The target is an acyl carrier protein from Enterocloster.

Target sequence: MRDNVFEKVADILRDVLDAPELPVTEDMTMEDVEDWDSVAQMTIMSALESEFKIELSLDKIVAMTSVRSIVDAVMNMKE

Starting antibody Fv, numbered sequentially along its heavy (HC) and light (LC) chains: VH: QVQLQQPGAELVKPGASVKLSCKASGYSDDVYLMNWVKQRPGQGLEWIGNINLKDGSTHYNEKFKNKATLTVDTSSSTAYMQLSSLTSDDSAVYYCANLGSKEAYWGQGTLVTVSA VL: DIVMTQAAPSVPVTPGESVSISCRSSKSSQLEYGNNFLYWFLQRPGQSPQLLIYRASRRASGVPDRFSGSGSGTAFTLRISRVEAEDVGVYYCLQLNVEFNTFGAGTKLELK

Predicted complex (target, then binder):
């Protein structure tokens, strides 16, 4: 279950950041990836909402600055 | 259930500074951004800036970056806005608000009156 | 910077009429999620603002279904079907983002 969520999150990151070869790890953060800025973050969150059929508040979007935090947030939102 | 408590009024002299408080209670872990909003009498709402209640990071409307300073005391869940070099143009109601979800929480507003 | 324009400063209405209030943003580069954090608030006299619509088209809890929001890109509309006396007040649109937020100037709904 977590591995499947991680794979989908990684694919979203690669697509939004236009980086198909990005070696995504759970420890990767916005600081580690130059193109992962606040504009990209909003697009990533929109893609997450579509993929996982969830609704993210702006407060959650602000808190989700690492791959781990994104995967954890998706795992906690099962609706 | 989230409540934002603001003092009702502040009377201040031109040239002075004032520090407005906004105490959050009843919030969940999801309450991160506190916004500050200005409204002059009979006029519209102006966004001043926000502060992350967890780490103290801030963003400002350029119009207010030399007027307002946002801080937070994370232990008391209290956000602060200091307004400096007050003039009559600063006389307004100042709201704090948590926005950006399917619910919005607003304080009652603090009326700041700048008078000699 | 984004400017939010509400072209009508006031709209006079008769109870029972339907009305639309417009809001336009100056920047279309937010099209991918430009309407995700477009919000509508009502401020009744002497009160704090109240959320009506979030994410451009989603009704907040407790808001009557005669209120609806639509639009995308740079043009957004709040529609009020069958206006009631309690709907009197000033309606604001808000473009909300992490780093910057902009209110429209407001549109006052007045009973005739």
């Amino acid at each position: 279950m977590r591995d499947n969520v991680f794979e989908k999150v990684a694919d979203i990151l690669r697509d939004v950041l236009d980086a198909p070869e990005l070696p995504v790890t759970e420890d990767m953060t916005m600081e580690d990836v130059e193109d992962w800025d606040s504009v990209a973050q909003m697009t990533i969150m929109s893609a997450l909402e579509s993929e996982f059929k969830i609704e993210l508040s702006l407060d959650k979007i602000v808190a989700m600055t690492s791959v781990r935090s994104i995967v954890d947030a998706v795992m906690n939102m099962k609706e | 259930q989230v409540q934002l408590q603001q003092p009702g009024a502040e009377l201040v002299k031109p040239g002075a500074s004032v520090k407005l408080s906004c105490k959050a209670s009843g919030y969940s872990d999801d309450v991160y951004l506190m916004n500050w909003v200005k409204q002059r009498p009979g006029q519209g709402l102006e966004w001043i800036g926000n502060i992350n209640l967890k780490d103290g990071s801030t963003h400002y409307n350029e119009k207010f970056k030399n007027k307002a300073t946002l801080t937070v005391d994370t232990s008391s869940s209290t956000a602060y806005m200091q307004l400096s070099s007050l003039t009559s143009d600063d006389s307004a109601v100042y709201y704090c608000a948590n926005l950006g979800s399917k619910e919005a929480y607003w304080g009652q507003g603090t009326l700041v009156t700048v008078s000699a | 910077d984004i400017v939010m324009t509400q072209a009508a400063p006031s709209v006079p209405v008769t109870p029972g009429e339907s009305v639309s209030i417009s809001c336009r943003s100056s920047k279309s580069s937010q099209l991918e999620y430009g309407n995700n954090f477009l919000y509508w608030f009502l401020q009744r006299p002497g009160q704090s603002p109240q959320l009506l619509i979030y994410r451009a088209s989603r009704r907040a809890s407790g808001v009557p279904d005669r209120f609806s929001g639509s639009g995308s890109g740079t043009a957004f509309t709040l529609r009020i079907s069958r206006v009631e006396a309690e709907d009197v007040g000033v309606y604001y649109c808000l473009q909300l983002n992490v780093e910057f937020n902009t209110f429209g100037a407001g549109t006052k709904l007045e009973l005739k």

All structures and binding effects described here are predicted by computation, and none is measured.

With HC L99Y + HC G100A + LC Y54A, predicted engagement with the target fades. In the starting design, HC G100 makes a backbone hydrogen bond with target L58, HC L99 grazes target D59, and LC Y54 rests against target E55. The mutant has no reliable pose, but added bulk in CDR-H3 may crowd the backbone contact.

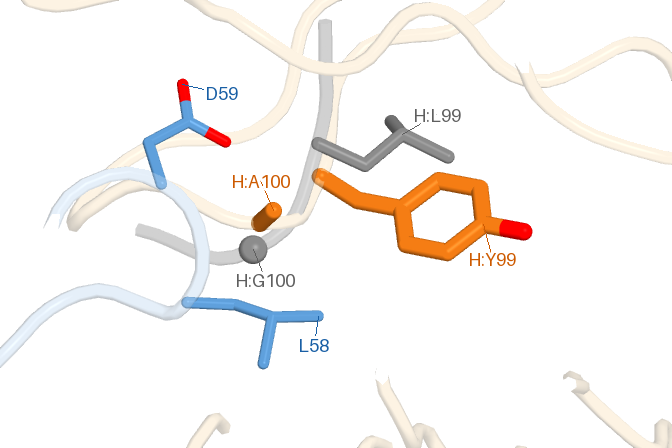
HC G100A + HC L99Y beside target L58 and D59, with old side chains gray, new ones orange and target residues blue. Dashes in these pictures mark polar contacts in a single prediction; the text counts only contacts that most of the models share.

HC Y32P + LC Q30E + LC E99R is expected to weaken the complex greatly. HC Y32 makes a backbone hydrogen bond to target D59, LC E99 hydrogen-bonds to target S38, and LC Q30 has no consistent partner. No dependable pose emerges. Proline's constrained backbone and the charge reversal at LC 99 are both possible causes.

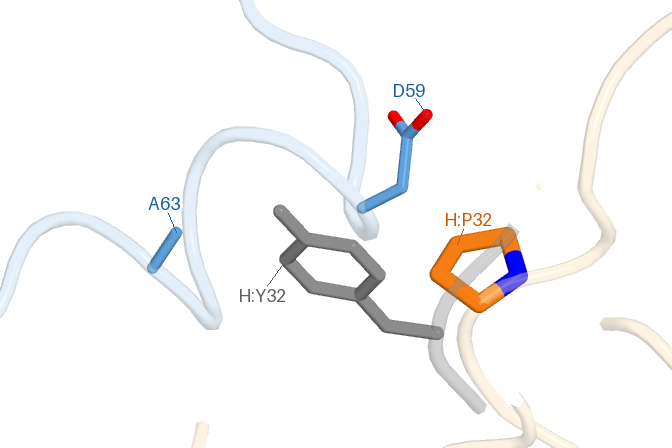
HC Y32P beside target D59 and A63.

As a result of LC R55Y + LC V98S + LC E99V, predicted affinity drops sharply, and the pose is uncertain. Tyrosine cannot reproduce the salt bridge from LC R55 to target E49. Serine is a poor substitute for LC V98 against hydrophobic target L58 and V62, and valine lacks the side-chain hydrogen bond of LC E99.

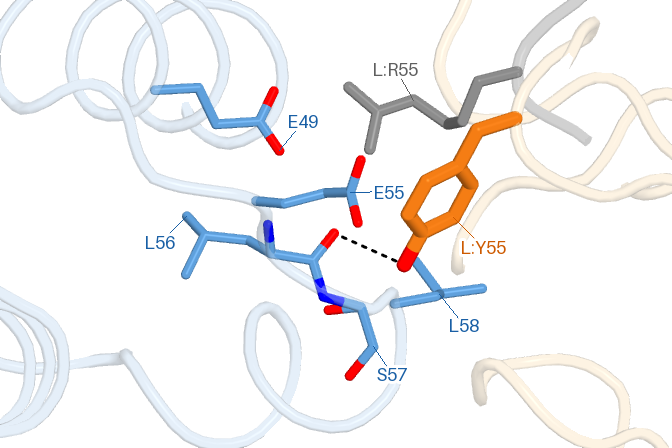
LC R55Y beside target E49 and E55 through L58.

For LC F37M + LC R58K, the predicted direction of binding is upward. LC F37 in CDR-L1 packs against target M42, whereas methionine also reaches target M45 and L58, perhaps because a flexible chain follows this hydrophobic surface better than a ring. LC K58 preserves the salt bridge to target E55. The pair's effects cannot be separated, and both mutations carry forward in the best design so far, the incumbent.

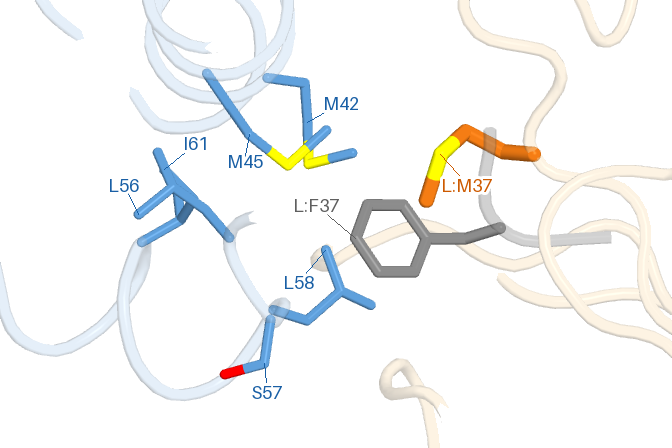
LC F37M beside target M42, M45 and L58.

Following HC D30T + HC L33F + HC L99M, the modelled complex is far less stable. In the incumbent, HC D30 and HC L99 only brush target D59, while HC L33 hydrogen-bonds to it through the backbone and packs against target V62. The mutant cannot be placed reliably, though a ring at HC 33 might disturb that arrangement.

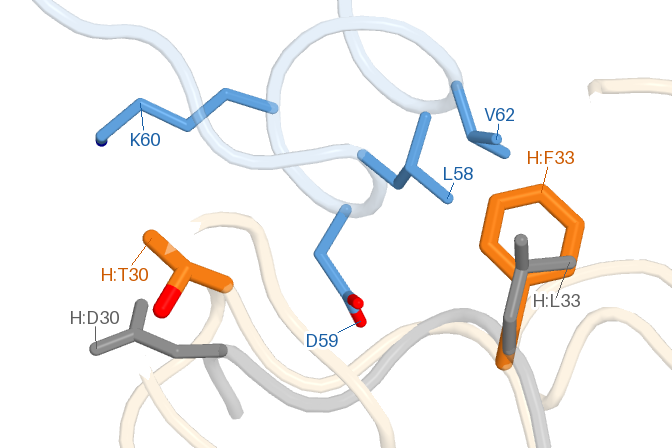
HC L33F + HC D30T, laid onto the earlier design's pose, with target L58, D59, K60 and V62.

The HC L33M + HC S101T + LC Y54W mutant's predicted engagement fades markedly. The replaced residues contact target D59 and V62 (HC L33), S57 (HC S101) and E55 (LC Y54), and no trustworthy pose shows what takes their place. Leucine's shape may matter at HC 33, since both replacements so far are hydrophobic, but neither is tested alone.

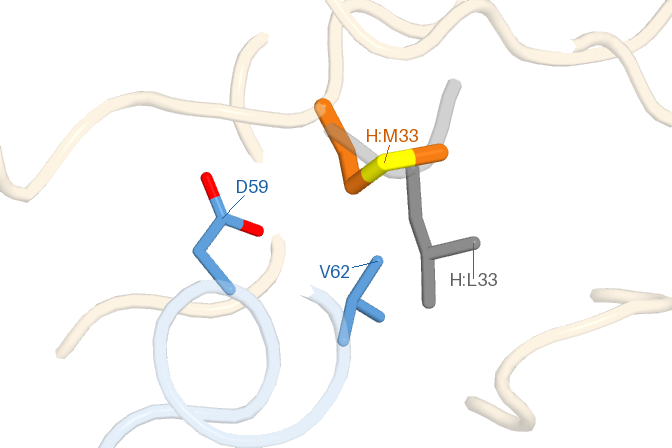
HC L33M beside target D59 and V62.

HC H59Y + HC L99W + LC K58E is expected to loosen the complex considerably. The new aromatics make only glancing contacts, HC Y59 with target S38 and HC W99 with target L58 and D59. Meanwhile, the salt bridge from LC K58 to target E55 disappears. Placing a negative charge near that glutamate is a likely contributor.

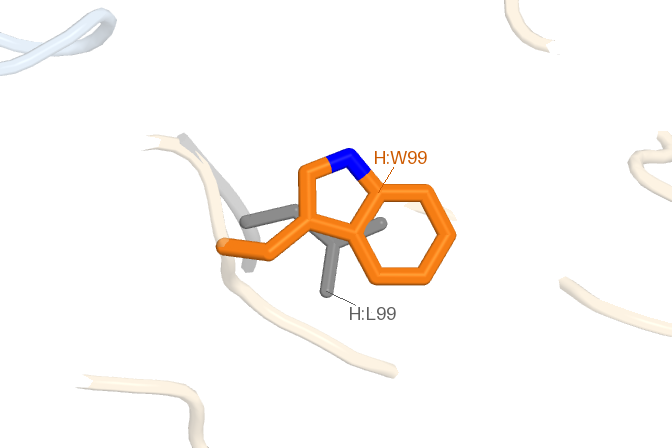
HC L99W, with no target residue near enough to be drawn.

As a result of HC Y32L + HC S101T + LC E99Y, predicted affinity increases. LC E99 in CDR-L3 contacts only target S38. Tyrosine gives up the hydrogen bond there but spreads across target S38, V39 and M42, a largely nonpolar patch that plausibly suits a ring better than a charge. HC L32 keeps the packing against target D59, V62 and A63 without the former backbone hydrogen bond, and HC T101 touches target S57 more lightly than serine does. Elsewhere, LC V98 gains contact with target L58, and LC Y54 loses a hydrogen bond to target E55. All three mutations enter the incumbent, with credit assignable only to the set.

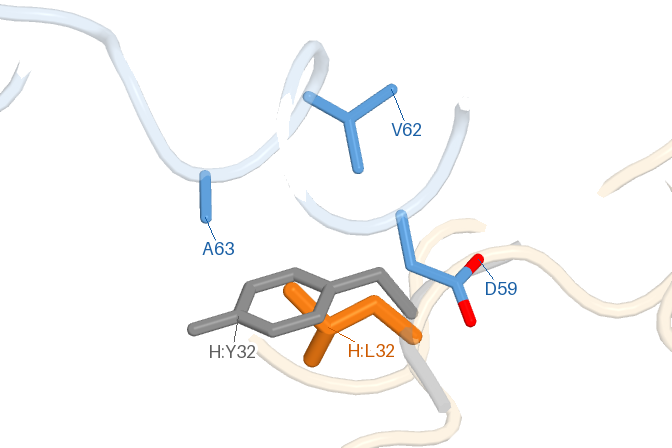
HC Y32L beside target D59, V62 and A63.

For LC L31F + LC Y33F + LC Y54V, predicted binding turns steeply downward. Without the hydroxyl, LC F33 loses the hydrogen bond to target D15 and the packing against target A47 and S50, suggesting that this group anchors the ring. LC F31 loses leucine's contact with target S46, and LC V54 no longer reaches target E55. Gains elsewhere, including a salt bridge from LC R55 to target E55, apparently fail to compensate.

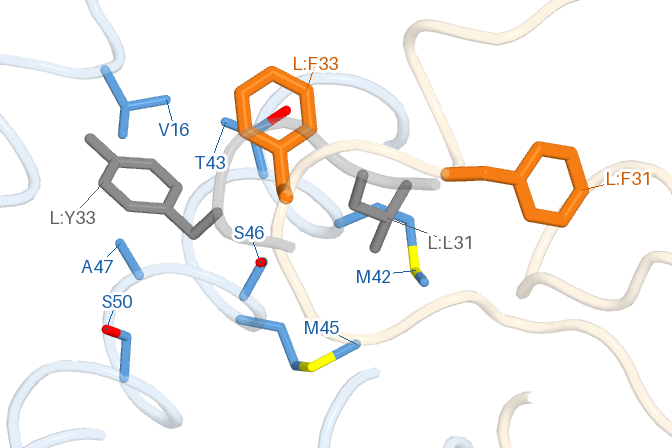
LC Y33F + LC L31F beside target V16, T43, S46, A47 and S50.

Following HC N52I + HC T101Q + LC Y99A, the complex is predicted to be much less stable. HC I52 adds packing against target V62, and HC Q101 adds a hydrogen bond to the backbone of target L56. However, LC A99 leaves target V39 and M42 behind, and neighbouring LC V98 loses target L58. That hydrophobic coverage may be worth more than the new contacts.

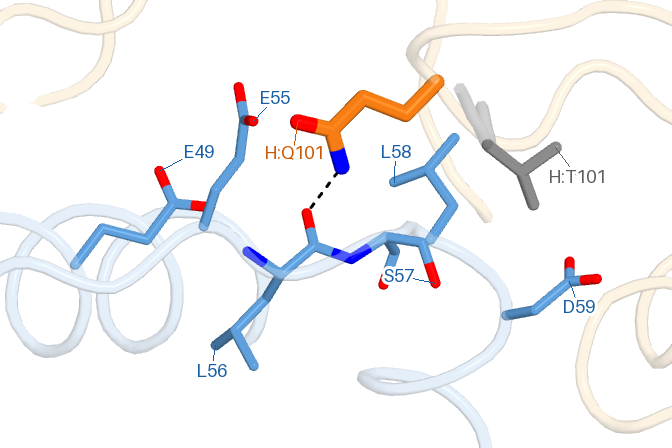
HC T101Q beside target E55, L56, S57 and D59.

With HC N98K + LC N97V, predicted engagement falls away steeply. HC N98 hydrogen-bonds to target D59, and LC N97 lies against target M42. Lysine near an aspartate and valine near a methionine look chemically sensible, yet no credible pose results. The contacts leave this outcome unexplained.

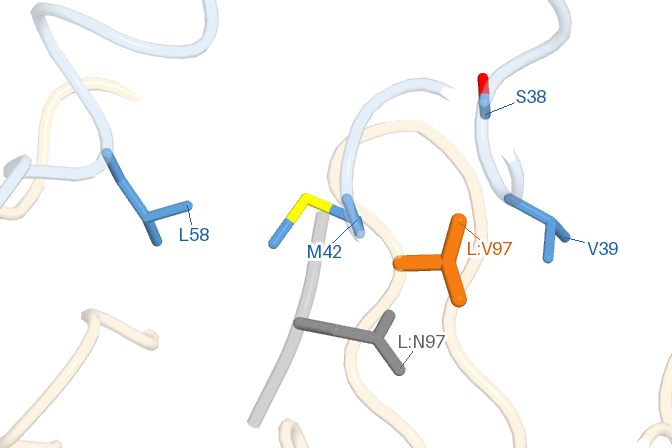
LC N97V beside target S38, V39, M42 and L58.

HC D30A + HC N52F + LC Y33Q is expected to weaken the complex severely. The antibody adopts a different pose, with LC Q33 at target W36 and D37, HC F52 against target M42 and L58, and HC A30 at target S46. Losing the broad contact of LC Y33 may permit this shift.

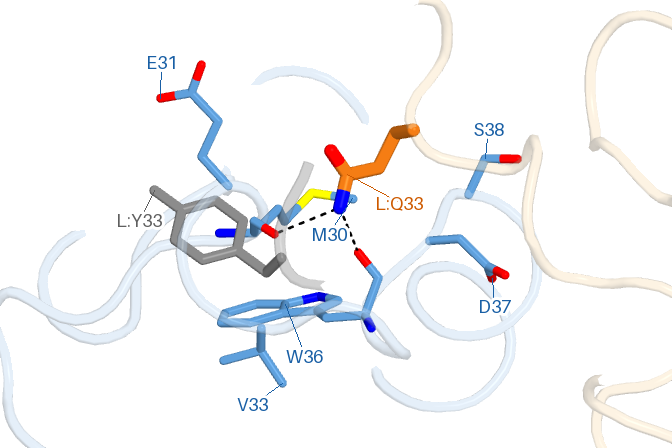
LC Y33Q, with the old binder laid onto the new pose, near target W36, D37 and S38.

As a result of HC L32Y + HC L33F + LC L31N, computed affinity decreases greatly, and no clear pose is found. The HC leucines pack around target V62, and LC L31 against target S46. Because earlier designs accommodate HC Y32, suspicion falls more on the other two mutations, particularly HC L33F, now present in two much weaker predictions.

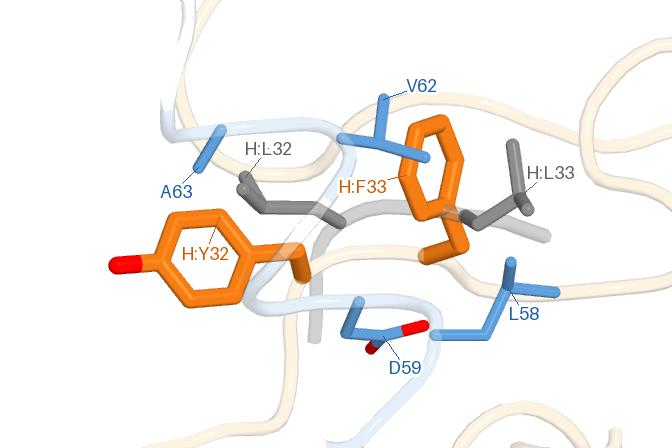
HC L32Y + HC L33F beside target L58, D59, V62 and A63.

For HC N98E + LC R55K + LC K58A, predicted binding moves strongly downward, leaving the pose unresolved. Glutamate at HC 98 could repel target D59, and alanine cannot form the salt bridge to target E55. Lysine at LC 55 keeps the charge but may not match arginine's simultaneous hold on target E49 and the backbone of target L56.

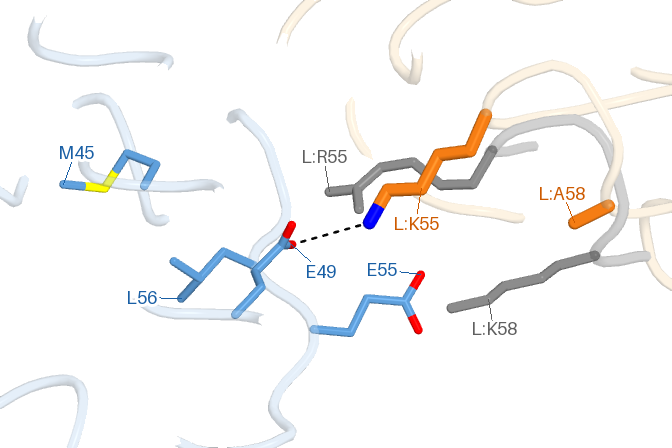
LC R55K + LC K58A beside target M45, E49, E55 and L56.

Following HC G100M + LC Y33W + LC K58H, the modelled complex is much less stable and has no settled pose. Methionine adds bulk where HC G100 skims target S57 and L58. Tryptophan lacks the hydroxyl that LC Y33 offers target D15, and histidine, mostly uncharged at neutral pH, is probably a poorer partner for target E55.

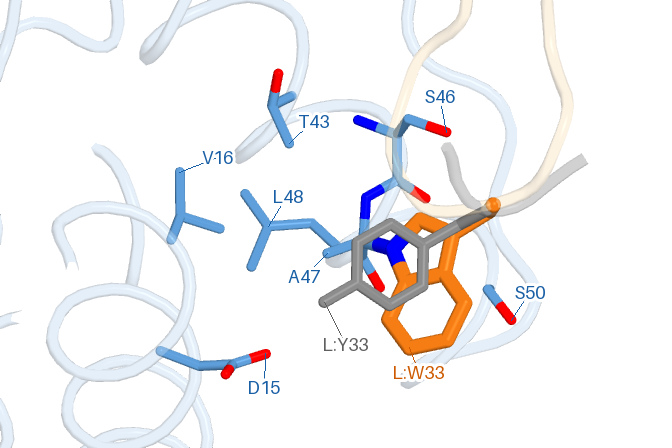
LC Y33W beside target D15, T43, S46, A47 and S50.

The HC L32N + LC Y99I mutant's engagement likely fades substantially, with no reliable pose predicted. Polar asparagine may suit target V62 and A63 less well than leucine does. Isoleucine remains hydrophobic but may be too short to span target S38, V39 and M42 as tyrosine does.

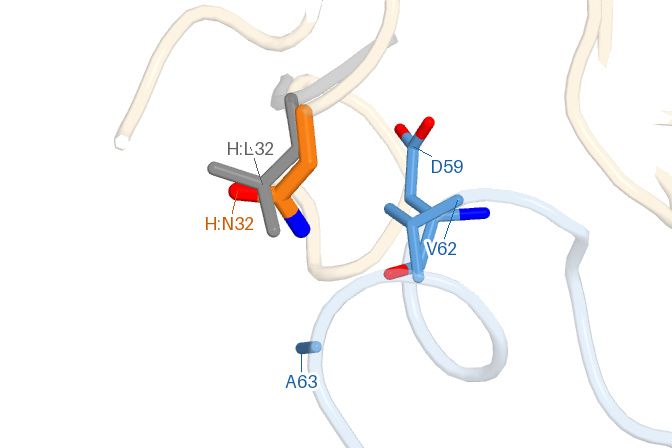
HC L32N, laid onto the earlier design's pose, with target D59, V62 and A63.

The best design overall carries HC Y32L + HC S101T + LC F37M + LC R58K + LC E99Y. It is predicted to bind far better than the starting design, with moderate confidence in the interface.

Its sequence: VH: QVQLQQPGAELVKPGASVKLSCKASGYSDDVLLMNWVKQRPGQGLEWIGNINLKDGSTHYNEKFKNKATLTVDTSSSTAYMQLSSLTSDDSAVYYCANLGTKEAYWGQGTLVTVSA VL: DIVMTQAAPSVPVTPGESVSISCRSSKSSQLEYGNNMLYWFLQRPGQSPQLLIYRASKRASGVPDRFSGSGSGTAFTLRISRVEAEDVGVYYCLQLNVYFNTFGAGTKLELK

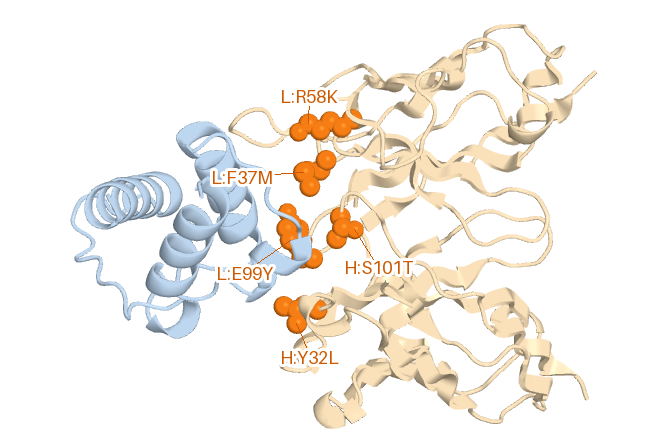
The whole final complex, with the target pale blue, the binder pale orange and side chains that differ from the start as orange spheres.

The predictions favor nonpolar coverage of the target's helices: flexible LC M37 against target M45, LC L96 and LC V98 against target L58, aromatic LC Y99 across target V39 and M42, and leucines at HC 32 and 33 around target V62. They also favor matched partners for the target's acidic residues, namely the LC Y33 hydroxyl for D15, LC R55 for E49, a positive charge at LC 58 for E55, and HC N98 and the HC L33 backbone for D59.

They disfavor enlarging HC 99 or 100, replacing HC L33 or LC Y33, trimming LC Y99 to an aliphatic side chain, and bringing negative charge toward target E55 or D59. Every mutant combines several mutations, so each positional preference remains an inference.